Fitting a nanobody to a bacterial citrate lyase beta-like protein

This site on a bacterial citrate lyase subunit beta-like protein mixes oily side chains with arginines, a lysine and several aspartates. A binder has to cover the nonpolar surface without stranding charged groups away from water or crowding like charges together.

The target sequence: MVTAVRTPLFVPANRPDRFPKAAATEADAIILDLEDAVPASEKEAARTNLTTGFTEKPVIVRINAVGTSWHPEDVVALRKLAPDAVMLPKAEAPGEIATLHTALGGSVPVIALIESARGLANARSIASTDGVVRLAFGSIDYCADLGCAHLKEVLLPVRSELVLASRLAGIAAPIDGVTAQLDNPAQTFEDASHARDLGMAGKLCIHPRQLAEIKRAFAPSLDEIEWARRVLASGDGAANVDGAMVDEPVRIRARTILASTQEADA

The starting binder, a 117-residue nanobody: QVQLAESGGGLVQPGGSLRLSCSASGGDFDSYDLGWYRQAPGKQRELVASILDWLGYITNYADSVKGRFTISRDNVEKRVYLEMNNLKPEDTAVYYCNADGIDTDYWGQGTQVTVSS

A model of the two together, with the target as the first chain:
Amino acid sequence: MVTAVRTPLFVPANRPDRFPKAAATEADAIILDLEDAVPASEKEAARTNLTTGFTEKPVIVRINAVGTSWHPEDVVALRKLAPDAVMLPKAEAPGEIATLHTALGGSVPVIALIESARGLANARSIASTDGVVRLAFGSIDYCADLGCAHLKEVLLPVRSELVLASRLAGIAAPIDGVTAQLDNPAQTFEDASHARDLGMAGKLCIHPRQLAEIKRAFAPSLDEIEWARRVLASGDGAANVDGAMVDEPVRIRARTILASTQEADA
Amino acid sequence: QVQLAESGGGLVQPGGSLRLSCSASGGDFDSYDLGWYRQAPGKQRELVASILDWLGYITNYADSVKGRFTISRDNVEKRVYLEMNNLKPEDTAVYYCNADGIDTDYWGQGTQVTVSS
């Protein structure tokens, strides 16, 4: 189920030698990329490599954007492939998504990658479009489009808006953008934790080395699990746990934390 | 299964240069992330440089070697190199070649680099 994916790993589709290696990682989904990871001269070859048979994990395909010369042939290839989802980069309008969803036979879920000012402005209507099951954030392309710094405080309103748009549309919580710095696992964990705190439920992964830290960030800590158990043991009225008031909203959060441990254990 | 063998270590004076080479056999070398680590006596093994090849080549360097060391790879000859310039006594260590696999890392036997007058 692509709505439950937390650690999707990008793989360039022009490198089919990597498909089994990606499947062997701890990633919970594989994104076969036809877009930015694949040079223009290799996009046709990458398209011919597409398959879902190398893994039991969900396979997502990121196609080239609407308006590019490659987009129409990508759509034709995906209709035959029937992947678990299509990721549409540079998603900017509900009409683009409706056209894509219809062209794929109405049965391939769409993950809309929001990475521009227009995409953000339309995020609520995009999220409400039939076929859209999740939003994802393309923070690097977003910053390039707006001319802004790639900083948590600069992008906090964007991440929060995507969470709100997803909630309003009744779709799964969004997937955060990548951490480009691969030599600092602490940065990967901090970025993923920031996204989790804001209500996002996954993070795009560009290298297998990032998976452990992203997975750890989206799992509750032992301290959080113990806190949740103490909260739920306090009864059903106003109570005091660890020096703080506990009421039904706090108990709802505690139940959410414990439910996520059951998913991690499964 | 990848087998790694380092070469090119030795004794060099401060300010000198060395080029380490690591040959690989077996496995699908092209798919591995490659790196050089070092371990001085009594210290933990530390990353010196890495060259990652998943969504294109990305090189990383320890702060202590930036601007002095250069990592490169040759996928045809199945080799990874470390060009070490302006060497300092602090660079003295056993240098290890690493290939980072999905299930396990592969390591060479190590080559000694000694920087001393």

Each structure and effect described here is computed by a prediction model, and none is measured. Numbering runs sequentially along each chain, with no antibody scheme. Every substitution is in the binder, and every variant is built on the baseline, the best design so far.

At the start, the binder's CDR2 loop rests Trp54 among the target's Leu9, Arg18, Ala22, His207 and Pro208. Acidic residues from all three CDRs pair with the target's positive charges.

The first variant combines Asp28Asn in CDR1 with Leu52Tyr and Leu55Phe in CDR2. Asp28 pairs with the target's Lys21, Leu52 lies against its Leu182, His207 and Arg209, and Leu55 touches its Phe10, Val11, Pro12 and Ile206. Together the substitutions raise predicted affinity and become the baseline. Asn28 gives up the salt bridge, Tyr52 keeps the leucine's partners, and Phe55 trades Val11 for the target's Asp33 and Ala37. The larger rings may fill the site better, though neither is tested alone.

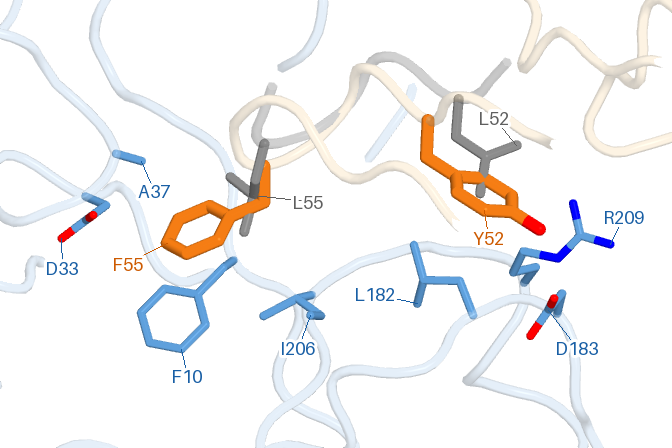
Leu55Phe and Leu52Tyr near the target's Phe10, Ala37, Leu182, Ile206 and Arg209, with old side chains gray, new ones orange and target residues blue. In every panel, a dashed line is a polar contact in that particular model; the text counts only contacts that most of the models share.

Next come Ser31Val and Tyr52Phe. Ser31 hydrogen bonds to the target's Lys21, while Tyr52 covers its Leu182, His207 and Arg209. Modelled binding worsens. Val31 only grazes the lysine, and Phe52 keeps the ring's contacts and adds the target's Asp183. Both substitutions remove a hydroxyl, but the lost bond to Lys21 is the more visible cost.

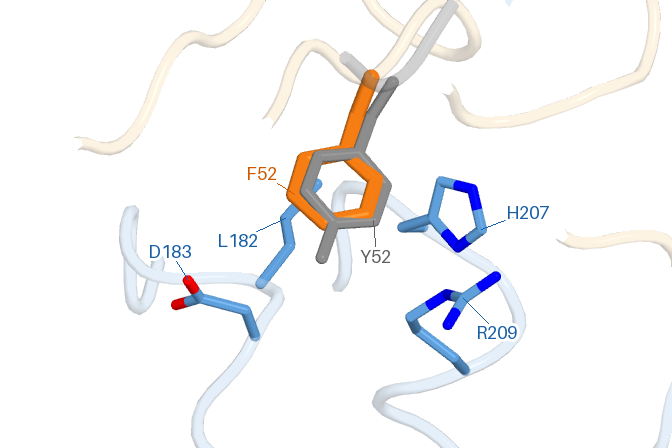
Tyr52Phe beside the target's Leu182, Asp183, His207 and Arg209.

Asn28Pro, Ser31Arg and Gly56Arg replace an asparagine that skims the target's Lys21, the serine bonded to it, and a glycine with no lasting partner. The prediction is a poorer binder than the baseline. Arg56 gains a salt bridge to the target's Asp36, but Arg31 sets a positive charge beside Lys21, Pro28 makes no stable contact, and several CDR2 contacts disappear. Repulsion at position 31 is one plausible cause.

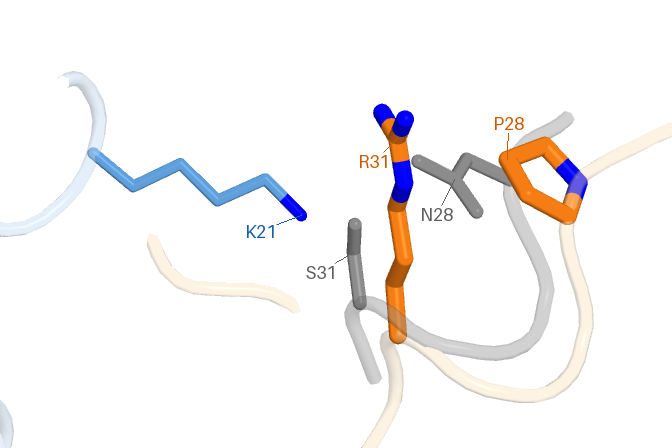
Ser31Arg and Asn28Pro with the target's Lys21.

Asp30Glu and Ser31Asp alter two CDR1 neighbors, one brushing the target's Arg18 and the other bonded to its Lys21. This variant is expected to surpass the baseline, and both substitutions carry forward. Glu30 reaches the target's Arg15, despite coming near its Asp17, and Asp31 forms a salt bridge with Lys21. Acids appear to suit this mostly positive edge.

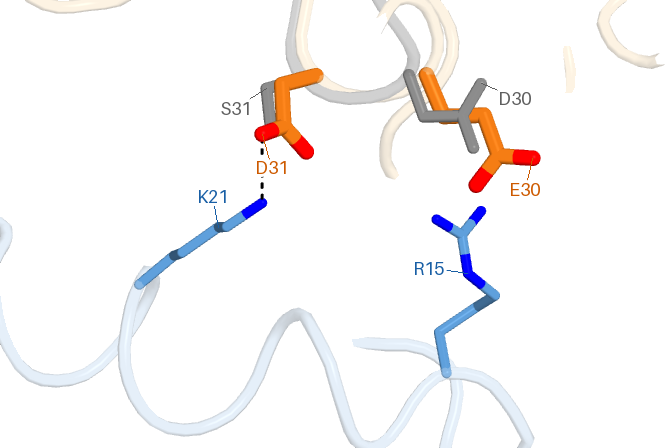
Asp30Glu and Ser31Asp with the target's Arg15 and Lys21.

Ser50Lys and Tyr52Glu put charges into CDR2, where Ser50 just meets the target's Asp183 and Tyr52 covers its Leu182, His207 and Arg209. The computed grip is far worse. The model cannot place this binder with confidence, so there are no new contacts to read. Losing the ring and burying charge could both contribute.

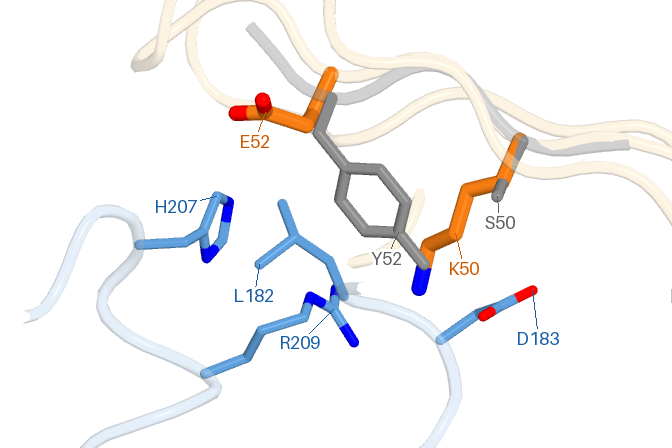
Tyr52Glu and Ser50Lys laid onto the baseline pose, near the target's Leu182, Asp183, His207 and Arg209.

Asp31Asn and Tyr52Lys change the acid paired with the target's Lys21 and that same tyrosine. They lower predicted affinity. Lys52 pairs with the target's Asp183 but leaves its Arg209, and Asn31 makes only glancing contacts. The binder's Glu30 and Asp33 also lose their salt bridges, so the one new ion pair probably cannot repay the losses.

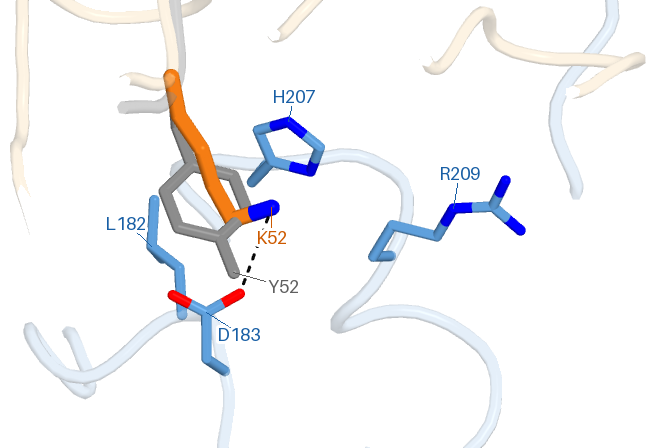
Tyr52Lys among the target's Leu182, Asp183, His207 and Arg209.

The next variant carries Asp53Val and Gly56Leu in CDR2, plus Ile102Leu and Asp103Glu in CDR3. Asp53 holds the target's Arg18 by a salt bridge and a backbone hydrogen bond, while the other three have no regular partners. Predicted binding improves, making this the baseline. Val53 hardly meets Arg18, but Leu56 settles on the target's Ala37 and Leu102 on its Pro208. Glu103 stays clear. The binder's Asp31 takes over the target's Arg15 from Glu30, and its Asn60 bonds to the backbone of the target's Leu182. The added nonpolar contact may outweigh the lost ion pair.

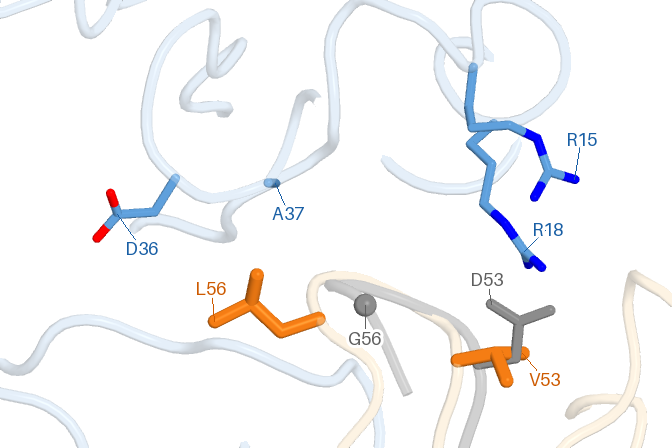
Asp53Val and Gly56Leu with the target's Arg15, Arg18, Asp36 and Ala37.

In CDR3, Asp100Glu lengthens the acid paired with the target's Arg209, and Thr104Gly trims a residue that sits off the interface. The variant is modelled as on par with the baseline and is not kept. Glu100 preserves the salt bridge and Gly104 finds no partner, suggesting that Arg209 accepts either length of acid.

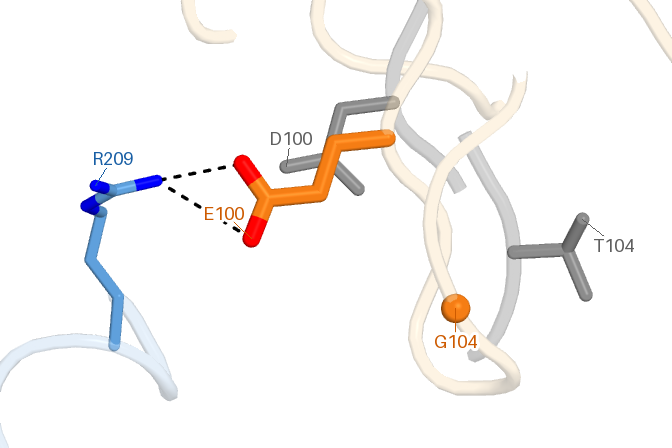
Asp100Glu and Thr104Gly with the target's Arg209.

Asp31Ile, Tyr52Leu and Val53Tyr follow. In this baseline Asp31 pairs with the target's Arg15 and Arg18, Tyr52 spans its Leu182, Asp183, His207 and Arg209, and Val53 grazes Arg18. The variant is expected to fall far short of the baseline, and no reliable pose emerges. Leucine occupies position 52 in the starting complex, so it seems unlikely to explain this alone. The missing acid and the bulk at 53 are also suspects.

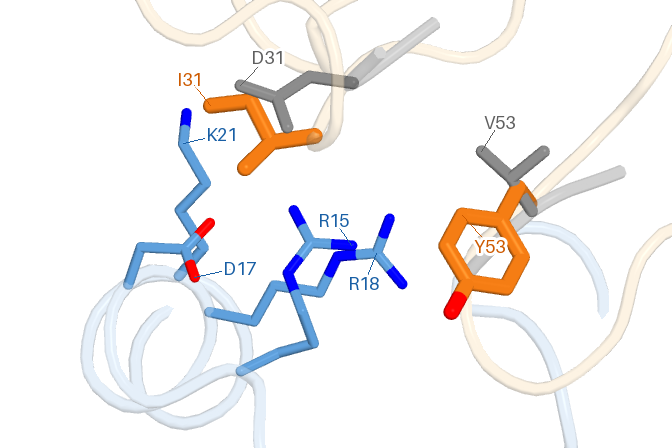
Asp31Ile and Val53Tyr near the target's Arg15, Asp17, Arg18 and Lys21.

Asp31Gly, Tyr52His and Val53Leu revisit those three residues and their partners. In the model, this binder grips the target less well. Leu53 makes a backbone hydrogen bond to the target's Arg18, but Gly31 loses both salt bridges. His52 touches the target's Leu182 and bonds to its Asp183 while letting go of His207 and Arg209. Less charge pairing and a smaller ring probably both matter.

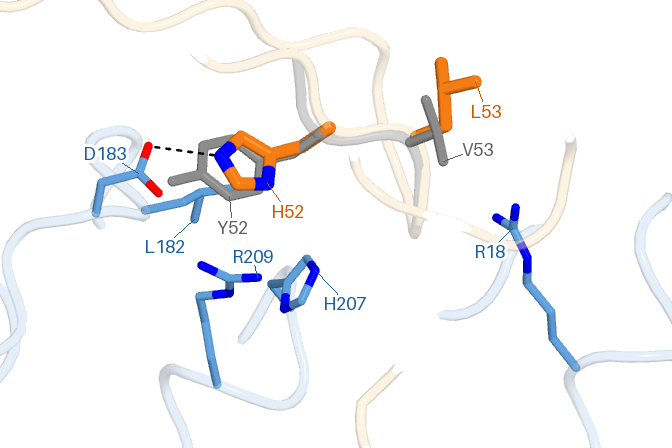
Tyr52His and Val53Leu with the target's Arg18, Leu182, Asp183, His207 and Arg209.

Phe55Leu, Ile58Leu and Asp100Thr affect the ring lying among the target's Phe10, Pro12, Asp33, Ala37 and Ile206, another contact with Ile206, and the salt bridge to its Arg209. Predicted affinity drops sharply. Leu55 retains most of the ring's partners, but Leu58 and Thr100 barely reach the target, and the binder's Tyr52 slips off the target's His207. Looser packing and the missing ion pair may add up.

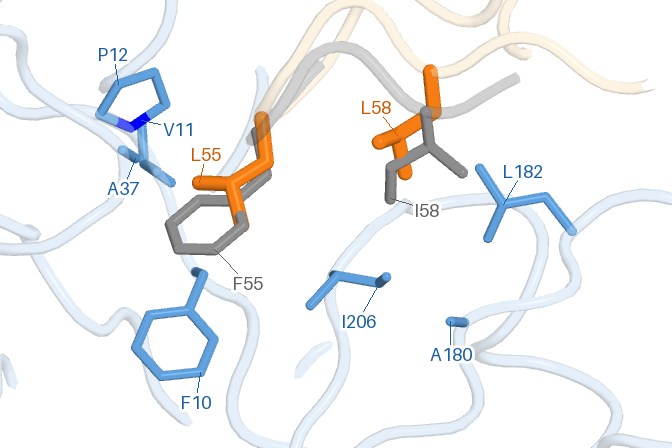
Phe55Leu and Ile58Leu near the target's Phe10, Val11, Pro12, Ala37, Leu182 and Ile206.

Another variant joins Asp33Ser, Phe55Tyr, Leu56Met and Leu102Val. The binder's Asp33 bonds to and rests against the target's His207, Phe55 sits in the patch around its Phe10, and the leucines cover its Ala37 and Pro208. Computed binding is much worse. Ser33 keeps only the hydrogen bond, Met56 moves to the target's Asp36, and Val102 stays on Pro208. Tyr55 bonds to the target's Asp33 and Arg62 but leaves Pro12. Those bonds may not repay the cost of taking a hydroxyl out of water, though the contacts do not readily explain so large a drop.

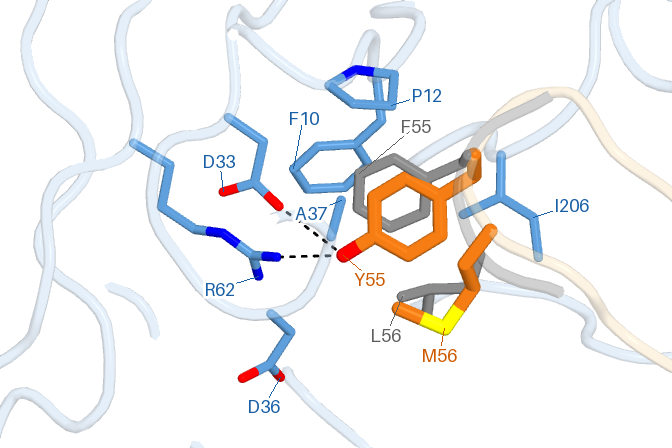
Phe55Tyr and Leu56Met with the target's Phe10, Pro12, Asp33, Asp36, Ala37, Arg62 and Ile206.

Asp33Tyr, Trp54Asp and Asp100Tyr replace the acids facing the target's His207 and Arg209, along with the tryptophan that stretches from its Leu9 to its Pro208 and bonds to the Phe10 backbone. The result is likely a far poorer binder, according to the model. The pose shifts, and both new tyrosines lean on the target's Leu182. Asp54 pairs with the target's Arg18 and touches Pro12, probably a poor exchange for the broad indole surface.

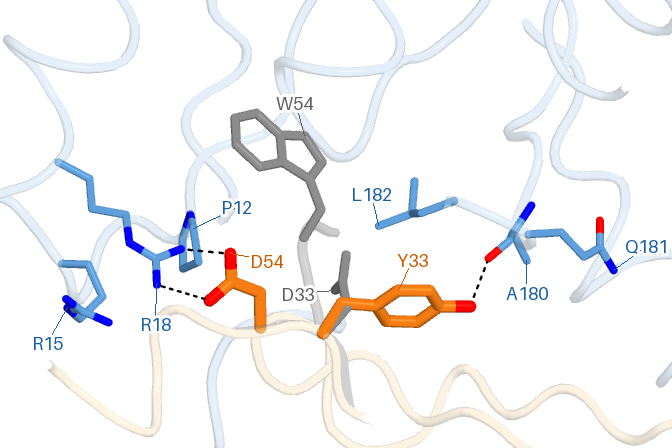
Trp54Asp and Asp33Tyr, with the baseline binder laid onto the new pose, near the target's Pro12, Arg18, Ala180 and Leu182.

Asp31Ala, Phe55Thr and Asp100Gly shrink the residues that meet the target's Arg15 and Arg18, its Phe10 patch, and its Arg209. This variant is expected to trail the baseline badly. Its placement is too uncertain to yield contacts, plausibly because three separate footholds go at once.

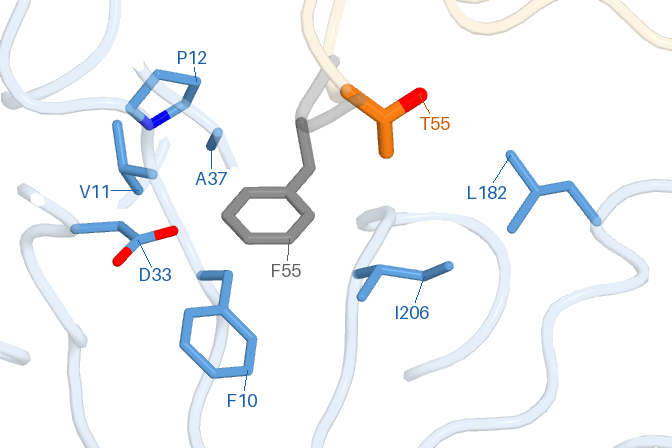
Phe55Thr near the target's Phe10, Val11, Pro12, Ala37 and Ile206.

Trp54Tyr, Phe55Gly, Leu56Gly and Leu102Met change the CDR2 stretch covering the target's Leu9 through Pro12 and Ala37, plus the CDR3 contact with its Pro208. The predicted grip is much weaker, again without a dependable pose. Two glycines remove nonpolar surface and may loosen the loop, so this says little about tyrosine at 54 by itself.

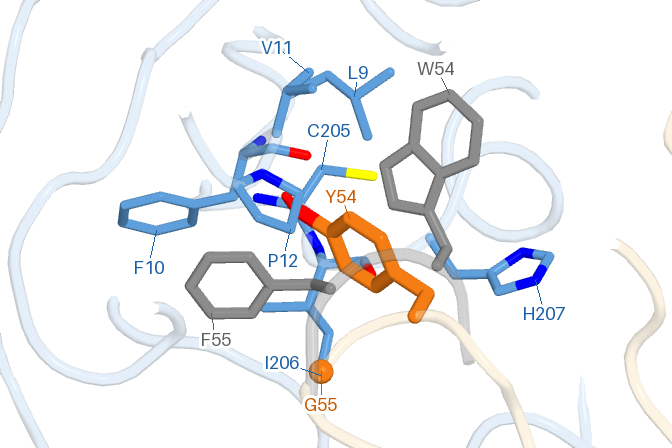
Trp54Tyr and Phe55Gly laid onto the baseline pose, near the target's Leu9, Phe10, Val11, Pro12, Ile206 and His207.

Asp31Tyr, Tyr52Arg, Val53Ile and Asp100Leu replace both acids that pair with target arginines, the ring against the target's Arg209, and the valine near its Arg18. They greatly lower modelled affinity, and the binder finds no convincing position. Removing two negative charges and adding a positive one probably suits this arginine-rich surface poorly.

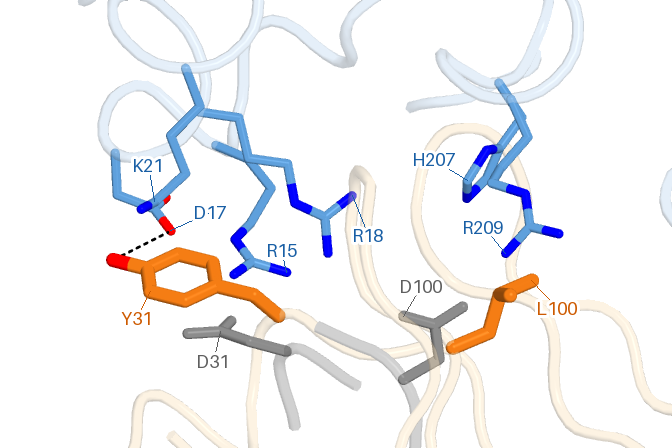
Asp31Tyr and Asp100Leu near the target's Arg15, Arg18, Lys21, His207 and Arg209.

Asp100Glu returns, now with Gly101Ser and Asp105Glu. Of the original residues, only Asp100 has a steady partner, the target's Arg209. Predicted binding improves, and all three substitutions are kept. Glu100 maintains the salt bridge, Ser101 and Glu105 stay off the target, and the binder's Asn60 gains a bond to the backbone of the target's Asp183. Since the earlier variant with Glu100 is level with its baseline, an indirect effect on loop shape is possible, but the contacts leave the gain largely unexplained.

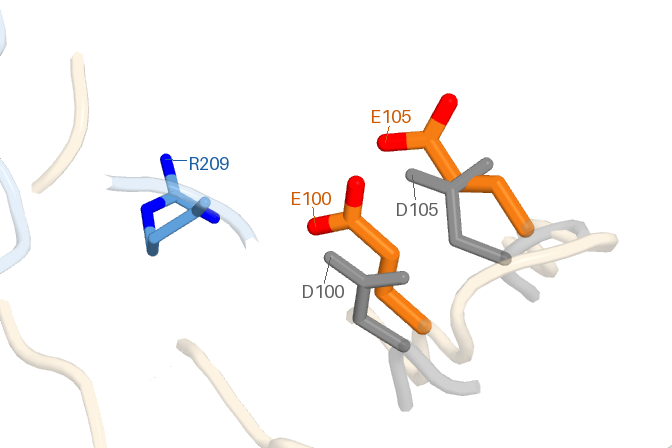
Asp100Glu and Asp105Glu with the target's Arg209.

That variant is the best overall, with a confidently modelled interface and predicted binding far better than at the start. It carries Asp28Asn, Asp30Glu, Ser31Asp, Leu52Tyr, Asp53Val, Leu55Phe, Gly56Leu, Asp100Glu, Gly101Ser, Ile102Leu, Asp103Glu and Asp105Glu.

Its sequence: QVQLAESGGGLVQPGGSLRLSCSASGGNFEDYDLGWYRQAPGKQRELVASIYVWFLYITNYADSVKGRFTISRDNVEKRVYLEMNNLKPEDTAVYYCNAESLETEYWGQGTQVTVSS

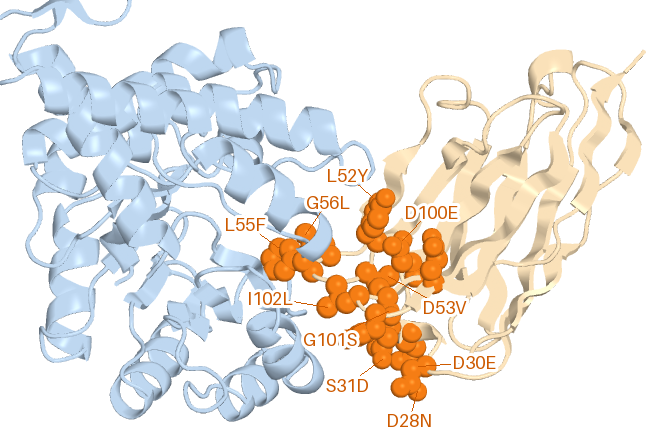
The whole final complex, with the target pale blue, the binder pale orange and side chains that differ from the start as orange spheres.

The predictions favor a binder with an aromatic CDR2 core: Trp54 reaching from the target's Leu9 to its Pro208, Phe55 on its Phe10, Pro12 and Ile206, and Tyr52 across its Leu182, His207 and Arg209. Around that core they favor aliphatic side chains, with Leu56 on the target's Ala37, Ile58 on its Leu182 and Ile206, and Leu102 on its Pro208. Polar support comes from the binder's Asp33 at the target's His207 and its framework Asn60 along the target's backbone at Leu182 and Asp183.

They also favor an acid at binder position 31, facing the target's Arg15, Arg18 and Lys21, and either acid at 100, facing its Arg209. The acids at 28 and 53 appear dispensable. Because substitutions always come in groups, each preference is an inference, but the modelled results argue against shrinking the core rings, putting charge at 52 or 54, adding a hydroxyl at 55, or giving up the acids at 31 and 100.